The binder covers a surface made mostly of loops on a DUF192 domain-containing protein from Alteromonadaceae. One loop mixes charged and hydrophobic side chains, another is rich in proline and serine, and a bit of helix completes the site.

The target sequence is: MLRLLSLVFLVWVTTACTSVQADVVFGKARVKIGTLPDIFRVEFAHNDQQRAQGLMYRDELCPNCGMLFDFAESRIVAMWMKNTRVALDVAYFSEAGIISDIKTMAPYSLQPHPSSTEVRYALEMPAGWFAKNAVTVGQNIKIISAQKVKFR

The starting antibody Fv is: VH: EVQLVESGGGLVQPKGSLKLSCAASGFTFSLRTMNWVRQAPGKGLEWVARIQDKSNNSATYYADSVKDRFTISRDDSQSMLYLQMNNLKTEDTAMYYCVRDLNGVANPPSYGVFQYWGQGTLVTVSA VL: DIQMTQSTSSLSASLGDRVTISCRASQDVGYGLNWYQQKPDGTVKVLIYYANNLLSGVPSRFSGSGSGTDYSLTISNLEQEDIATYFCQQGYELPSTFGGGTKLEIK

The predicted pose of the binder on its target:
Amino acid sequence: MLRLLSLVFLVWVTTACTSVQADVVFGKARVKIGTLPDIFRVEFAHNDQQRAQGLMYRDELCPNCGMLFDFAESRIVAMWMKNTRVALDVAYFSEAGIISDIKTMAPYSLQPHPSSTEVRYALEMPAGWFAKNAVTVGQNIKIISAQKVKFR
Amino acid sequence: EVQLVESGGGLVQPKGSLKLSCAASGFTFSLRTMNWVRQAPGKGLEWVARIQDKSNNSATYYADSVKDRFTISRDDSQSMLYLQMNNLKTEDTAMYYCVRDLNGVANPPSYGVFQYWGQGTLVTVSA
Amino acid sequence: DIQMTQSTSSLSASLGDRVTISCRASQDVGYGLNWYQQKPDGTVKVLIYYANNLLSGVPSRFSGSGSGTDYSLTISNLEQEDIATYFCQQGYELPSTFGGGTKLEIK
């Protein structure tokens, strides 16, 4: 009796399998940030699906890991922390690479953090990363290489 | 300078049809989400239709009041936005504004900060 | 659909006054609240986006506040050019919806 009810419940759970959404696959970018000697490897969001996903659902981010966002042309951009478990800071920068804003973003917050001017790019890093590395507004971020992903 | 210039408004009888146009300049049109917003005489603003940018497959959305009667479309090569209005009703009488969206939020899509507005074109539906 | 309510449809104030216009959403709109100015000639422009961000070129006497369901637009030091109708709008979900407007007149 109880085992038959458990089997019916298990079948209901397994037959409730809906289509599995494909995982978002990000490109790769290499960036030079300010006067730092290092080249940083970051994930690259270059289409709407990638930008919408961002760093959502990540349990942790390595100390020098992050994500570069390309909005294709200059515009007012904004980041949210919806479904984003890790704390992040964002640097907004122009096509010429000049940082115009650095914003602190709390995990899970639905508050948008818009750029103060039109920018083409955003770089998200772990919270405090820019301050720890003395990266400030007016400094430059140079994109050394950016590898897009073809997604079917 | 961003410019949006609507045209094609006029007087039309109920059940008639009309096509509105909006000529856009000063930005890369194919990268921007566009909307139509209307205002009936002496009334407030009402969102009518939305068409997303090319990278979002130009997906279309409509207010329930116009669904199946109105069709929003775009010609990215000519930087033109259109609104085909069929089976017009007296309650469709309004000033119709061409509107460009901000569309820069990276996480779940924003459904409109209406950044730039045209001057409007008047549609009058009366017997 | 999310209903947007501006409880004051008309407001009179003197030059130099501080004026506050309220907007209430029927449900949480997650800072997806924007403010628009419509001049008497019918021209419309956005003043405030995402509840409290001032658009470039908008005078600093305009400010926005609020979250969740309750939002406000404040105009400090009212000027003659501020004669207009002010609309709130939610862009959180479709259909995007506007408040009924608040017409501001100078005494």

HC and LC mark the antibody's heavy and light chains, each numbered sequentially, and residues without either label belong to the target. Every structure and binding effect here is computed, and nothing has been measured.

At the start, HC CDR-H3 runs along the target from Arg75 to Trp80. CDR-H1 meets Glu73, CDR-H2 reaches the helix at Asp48, and the light chain rests on the loop around Pro112 and Pro114. Each mutant is built on the best design so far and compared with it.

The first is HC Val105Phe, in CDR-H3, where the valine only grazes Ala78. It is expected to be a stronger binder and becomes the best design so far. The phenylalanine lightly touches Asp48 and Phe71, while HC Arg32 packs against Glu73 and HC Ser55 loses its hydrogen bond to Asp48. The ring's own contacts are too light to explain the gain, so it may work by changing how the loop sits.

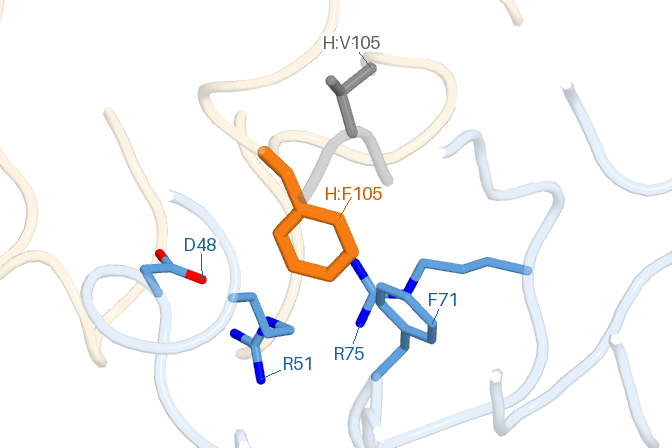
HC Val105Phe near Asp48, Arg51, Phe71 and Arg75, with the old side chain in gray, the new one in orange and the target's residues in blue. These views use one predicted model apiece and draw its polar contacts as dashes; only those that persist from model to model count as bonds in the text.

HC Asn107Trp/LC Asn53Ile changes both chains. The CDR-H3 asparagine lies against Ala52 and Trp80, and the CDR-L2 one against Pro114. The modelled interaction gets much weaker, and the mutant is dropped. Neither new residue can be placed reliably. Tryptophan may be too bulky here, but the two mutations cannot be judged separately.

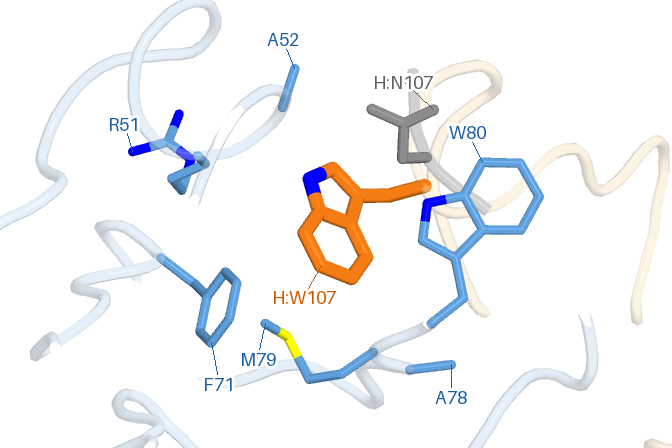
HC Asn107Trp with Arg51, Ala52, Phe71, Ala78, Met79 and Trp80.

HC Ala106Val enlarges a CDR-H3 residue that, with HC Phe105 beside it, has no consistent target contact. This mutant is expected to be a weaker binder and is set aside. The valine just brushes Ala78. HC Arg100 gains a salt bridge to Glu118 and the light chain gains hydrogen bonds to Ser115 and Ser116, but CDR-H1 loses packing on Ala72 and Glu73. The antibody seems to shift without finding room for the valine.

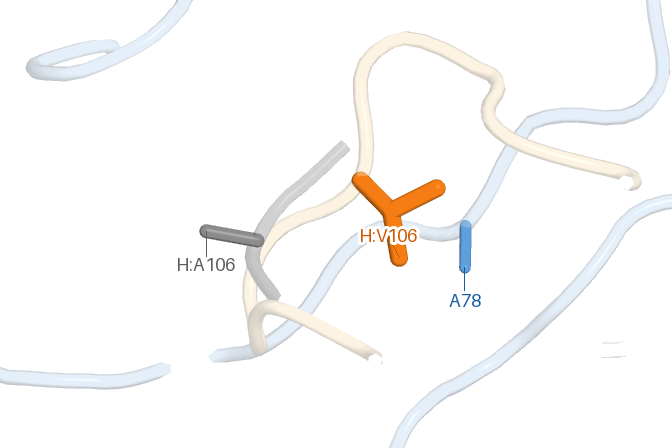
HC Ala106Val beside Ala78, with the old binder laid onto the new pose.

HC Asn103Asp puts a negative charge on a CDR-H3 residue that makes a backbone hydrogen bond to Arg75. Predicted binding falls sharply, so the asparagine stays. Aspartate forms a salt bridge with Arg75, but the backbone bond disappears and HC Pro108 leaves Ala78. In this loop, the charge pair apparently comes at the expense of a close fit.

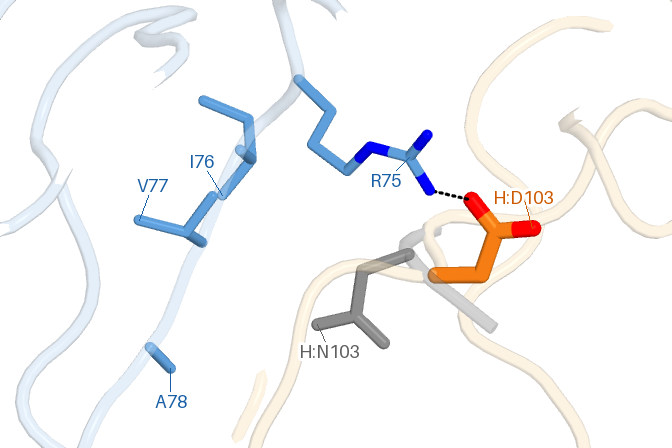
HC Asn103Asp with Arg75, Ile76, Val77 and Ala78.

One position earlier, HC Leu102Met replaces a leucine that packs against Ile76. The modelled interaction gets weaker, and leucine is retained. Methionine still covers Ile76, and hydrogen bonds appear to Asp48, Ala78 and Ser115, though HC Pro108 again loses Ala78. The contacts give no clear cause, but a flexible methionine may cost more to hold in place.

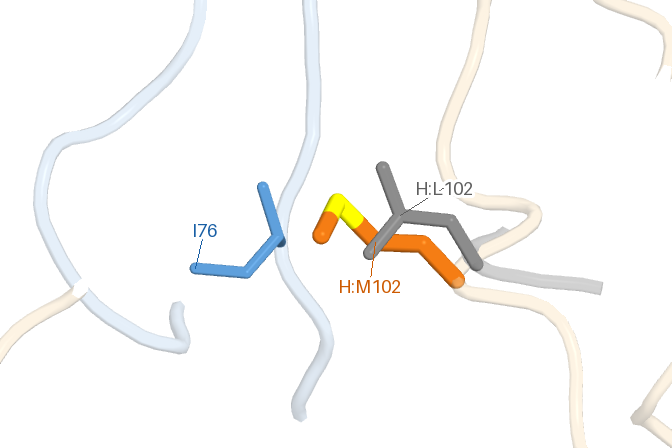
HC Leu102Met against Ile76.

HC Asn107Val swaps the asparagine on Ala52 and Trp80 for a branched hydrophobic residue. The result is expected to be a weaker binder and is not kept. Valine gives up both partners and only skims Ala78. HC Leu31 and HC Pro108 lose packing too, although LC Tyr49 gains a hydrogen bond to Ser115. Branching close to the backbone may suit this part of the loop poorly.

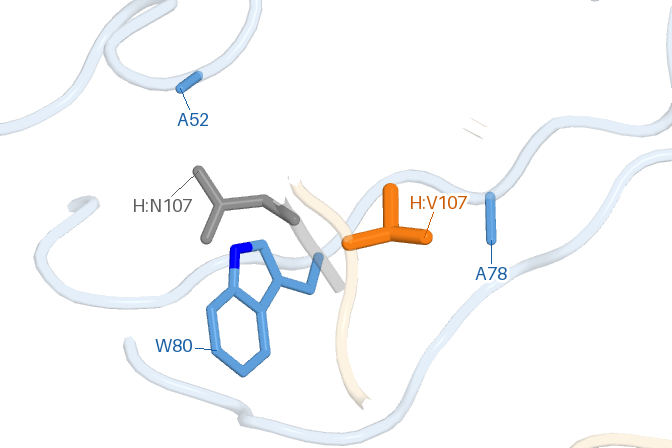
HC Asn107Val among Ala52, Ala78 and Trp80.

In CDR-L1, LC Tyr31Lys removes a ring that lies across Leu110, Gln111 and Pro112. The mutant is predicted to bind far more weakly and is discarded. The lysine has no dependable modelled position. Aromatic rings pack well against proline, and a thin, charged side chain is probably a poor substitute on this uncharged patch.

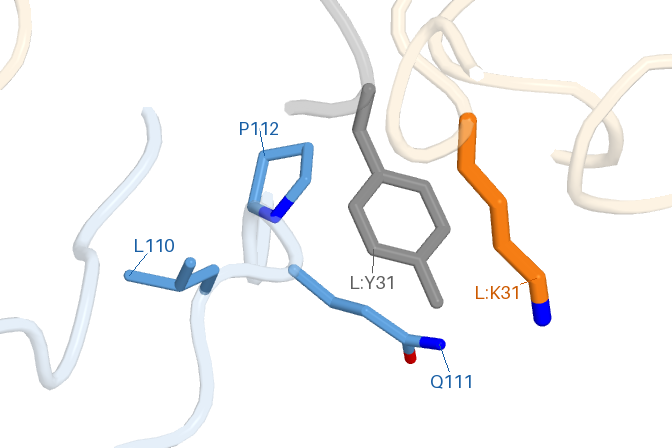
LC Tyr31Lys with Leu110, Gln111 and Pro112.

HC Thr28Ala trims a CDR-H1 threonine that hydrogen bonds to Glu73. Here the modelled interaction gets weaker, so threonine remains. Alanine keeps only a faint contact with the glutamate. It has no hydroxyl to offer the carboxylate, which likely accounts for the loss.

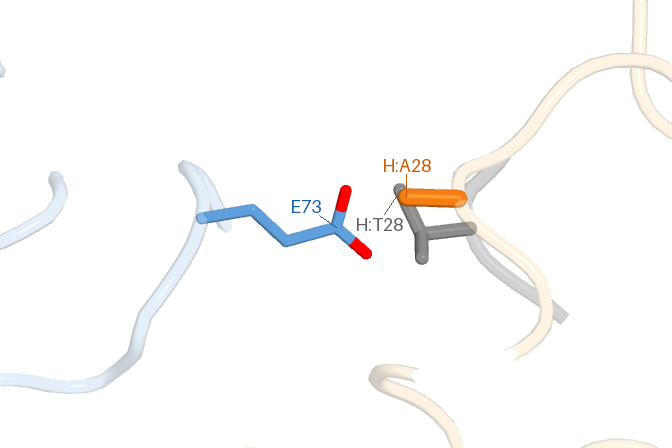
HC Thr28Ala next to Glu73.

HC Ala106Val/Asn107Gly changes adjacent CDR-H3 residues: the alanine without a regular partner and the asparagine on Ala52 and Trp80. The double mutant is expected to be a stronger binder, and it takes over as the best design so far. HC Val106 now packs against Arg51, Phe71 and Met79, while the glycine only grazes Trp80. HC Gly104 and HC Val106 both form backbone hydrogen bonds with Ala78. HC Phe105 settles on Trp80 and Pro112, though HC Pro108 leaves Ala78.

The same valine was unfavorable alone, so glycine probably supplies the space or backbone freedom it needs to seat. That would also fit the poor predictions with bulkier residues at HC position 107. Glycine was not tried by itself, so the gain belongs to the pair.

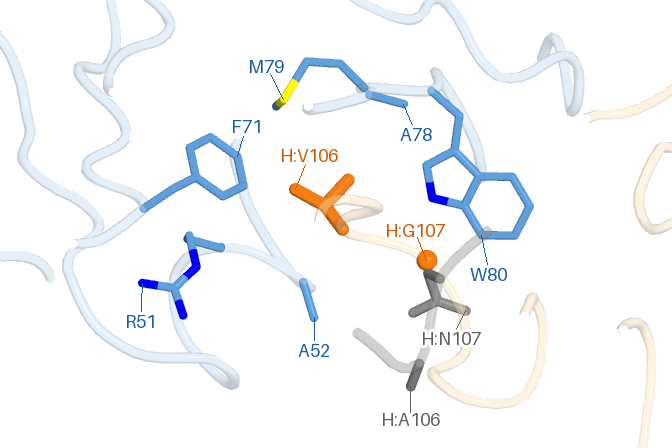
HC Ala106Val/Asn107Gly with Arg51, Ala52, Phe71, Ala78, Met79 and Trp80, the old binder laid onto the new pose.

HC Asn103Asp is now made in this altered loop, where the asparagine still has its backbone hydrogen bond to Arg75. The modelled interaction gets stronger, and this mutant is the new best design so far. Aspartate keeps the backbone bond and adds the salt bridge, while HC Arg32 lets go of the Ser74 backbone. Earlier, the same mutation traded one Arg75 interaction for the other. The reshaped loop seems able to hold both.

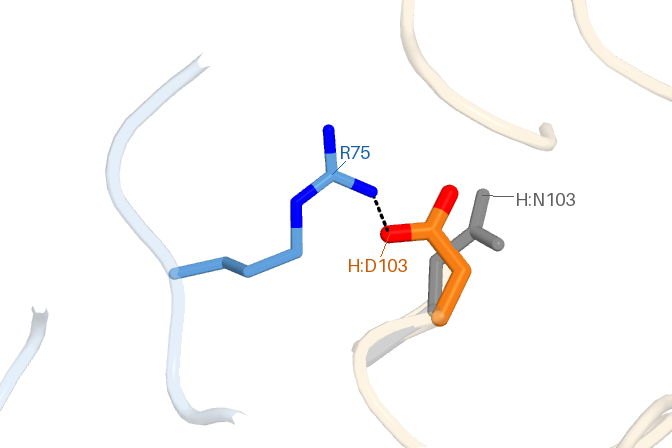
HC Asn103Asp beside Arg75.

LC Asn52Ser shortens a CDR-L2 residue that makes no lasting contact with the target. Predicted binding is essentially unchanged, and the mutation is not carried forward. Serine also stays clear of the target, so either small polar residue appears acceptable.

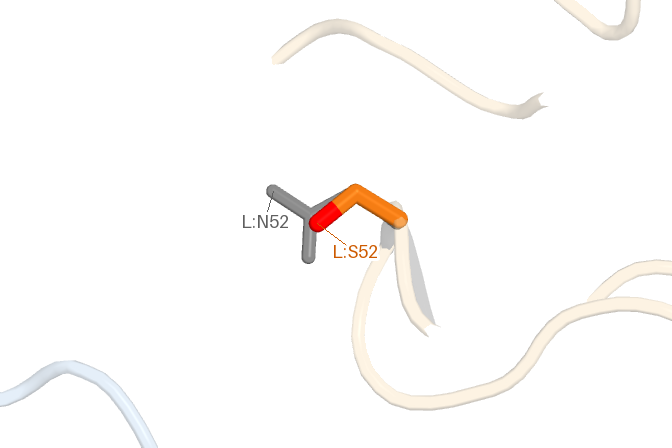
LC Asn52Ser, with no target residue close enough to draw.

In CDR-H2, HC Asn56Lys replaces an asparagine that hydrogen bonds to Asp48. This is expected to be a much weaker binder and is left behind. Lysine makes a salt bridge with Asp48, and there are new contacts with Ser74, Trp80 and Pro112. However, HC Thr28 loses its backbone hydrogen bond to Glu73 and HC Leu31 comes off Ala72. Accommodating the longer side chain may pull CDR-H1 out of position.

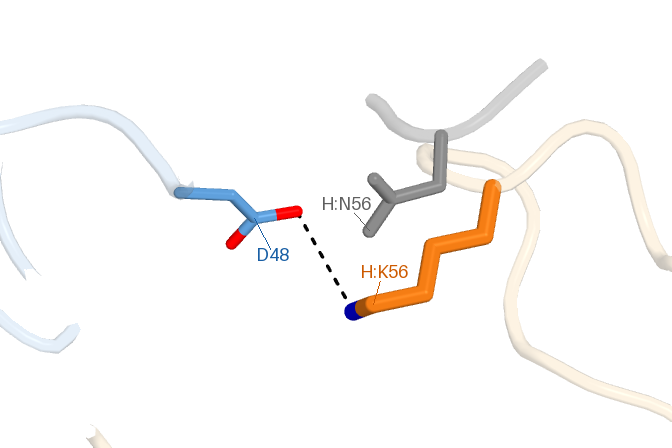
HC Asn56Lys with Asp48.

LC Tyr92Asn takes a ring out of CDR-L3, at a position with no persistent target contact. The modelled interaction gets far weaker, so tyrosine is kept. Asparagine finds no partner either, but the heavy chain's contacts change. HC Gly104 loses its backbone bond with Ala78, HC Phe105 trades Trp80 for Val77, and HC Leu31 leaves Ala72. The tyrosine may help support the neighboring binding loops.

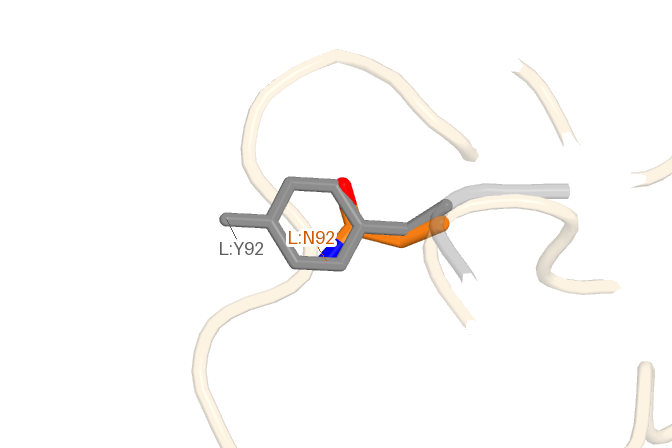
LC Tyr92Asn, with no target residue near enough to be shown.

LC Tyr49Phe removes the hydroxyl from a framework residue that packs on Ile76 and Pro114. A large drop in binding is predicted, and the best design so far stands. Phenylalanine keeps both contacts, and LC Leu55 joins it on Ile76. Yet HC Gly104 loses its bond with Ala78, and HC Phe105 lifts off Ala78 and Trp80. The hydroxyl may help position CDR-H3, though the contacts do not show how.

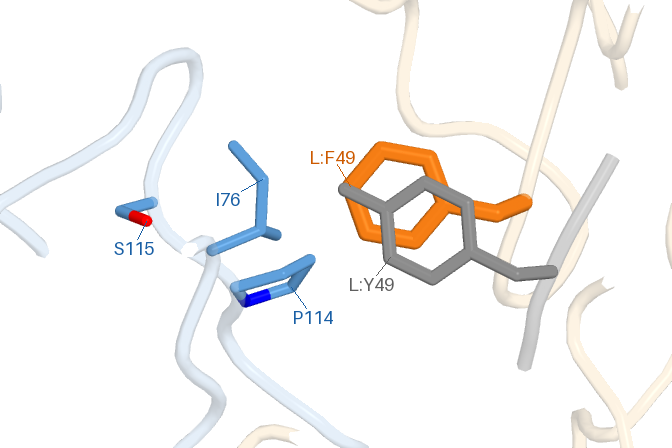
LC Tyr49Phe with Ile76, Pro114 and Ser115.

HC Ser110Thr adds a methyl group to a CDR-H3 serine that has no stable contact with the target. The mutant is expected to be a far weaker binder and is passed over. Threonine gains no target partner, and the contacts leave the result unexplained. Crowding within the antibody is one possibility.

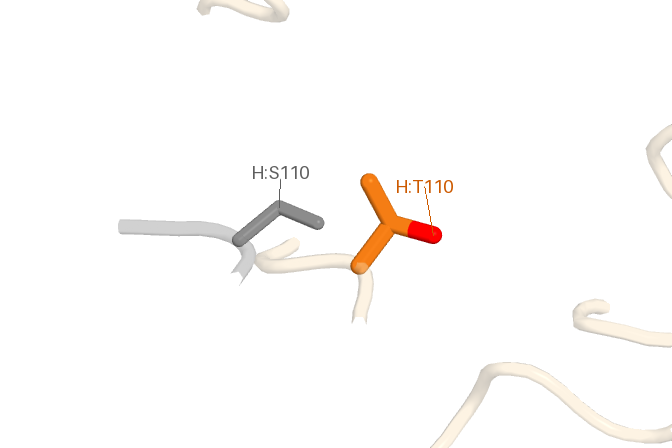
HC Ser110Thr, with no target residue within drawing range.

LC Gly30Glu gives a charged side chain to a CDR-L1 glycine with no regular hold on the target. The modelled interaction gets much weaker, and glycine stays. Glutamate brushes Leu110, while the adjacent LC Tyr31 loses its packing on that leucine. A carboxylate is a poor match for this hydrophobic spot, and the loop may also depend on glycine's flexibility.

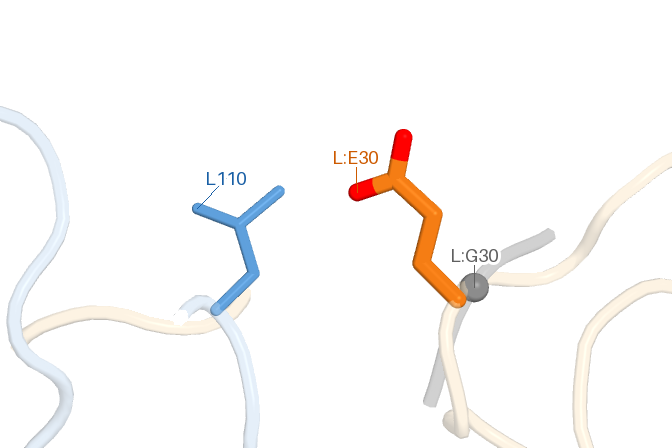
LC Gly30Glu near Leu110.

The best design overall is HC Asn103Asp/Val105Phe/Ala106Val/Asn107Gly, with all its mutations in CDR-H3. It is expected to be a much stronger binder than the starting antibody, and its interface is modelled with confidence.

Its sequence is: VH: EVQLVESGGGLVQPKGSLKLSCAASGFTFSLRTMNWVRQAPGKGLEWVARIQDKSNNSATYYADSVKDRFTISRDDSQSMLYLQMNNLKTEDTAMYYCVRDLDGFVGPPSYGVFQYWGQGTLVTVSA VL: DIQMTQSTSSLSASLGDRVTISCRASQDVGYGLNWYQQKPDGTVKVLIYYANNLLSGVPSRFSGSGSGTDYSLTISNLEQEDIATYFCQQGYELPSTFGGGTKLEIK

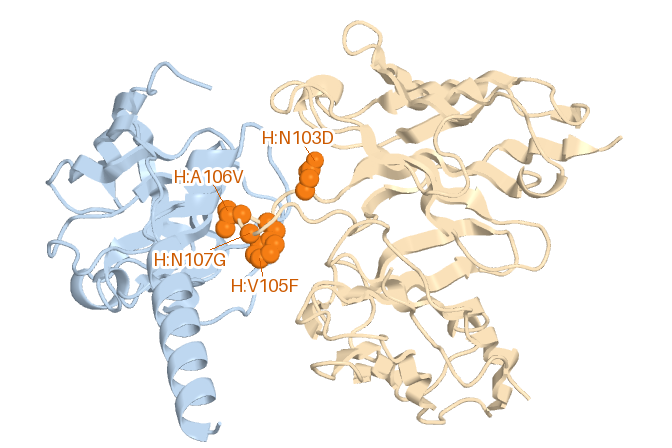
The final complex, with the target in pale blue, the binder in pale orange and the side chains that differ from the start as orange spheres.

Against this target, the predictions favor a CDR-H3 that pairs its backbone with Ala78 and packs hydrophobic residues around it. That means leucine at HC 102 on Ile76, phenylalanine at HC 105 on Trp80 and Pro112, and valine at HC 106 against Arg51, Phe71 and Met79. The valine is favored together with glycine at HC 107. Aspartate at HC 103 suits Arg75 when the loop also preserves the backbone hydrogen bond.

Around that core, the models prefer short, neutral hydrogen-bonding side chains for the acidic residues, with HC Thr28 at Glu73 and HC Asn56 at Asp48. HC Arg32 keeps its salt bridge to Glu73. The proline-rich loop is best served by tyrosines at LC 31 and LC 49, with LC Tyr50 packing alongside.

The predictions argue against bulk at HC 107, charges near Leu110 and Pro112, and salt bridges gained at the cost of backbone contacts. They also favor leaving LC Gly30, LC Tyr92 and HC Ser110 alone, even though none of them steadily touches the target.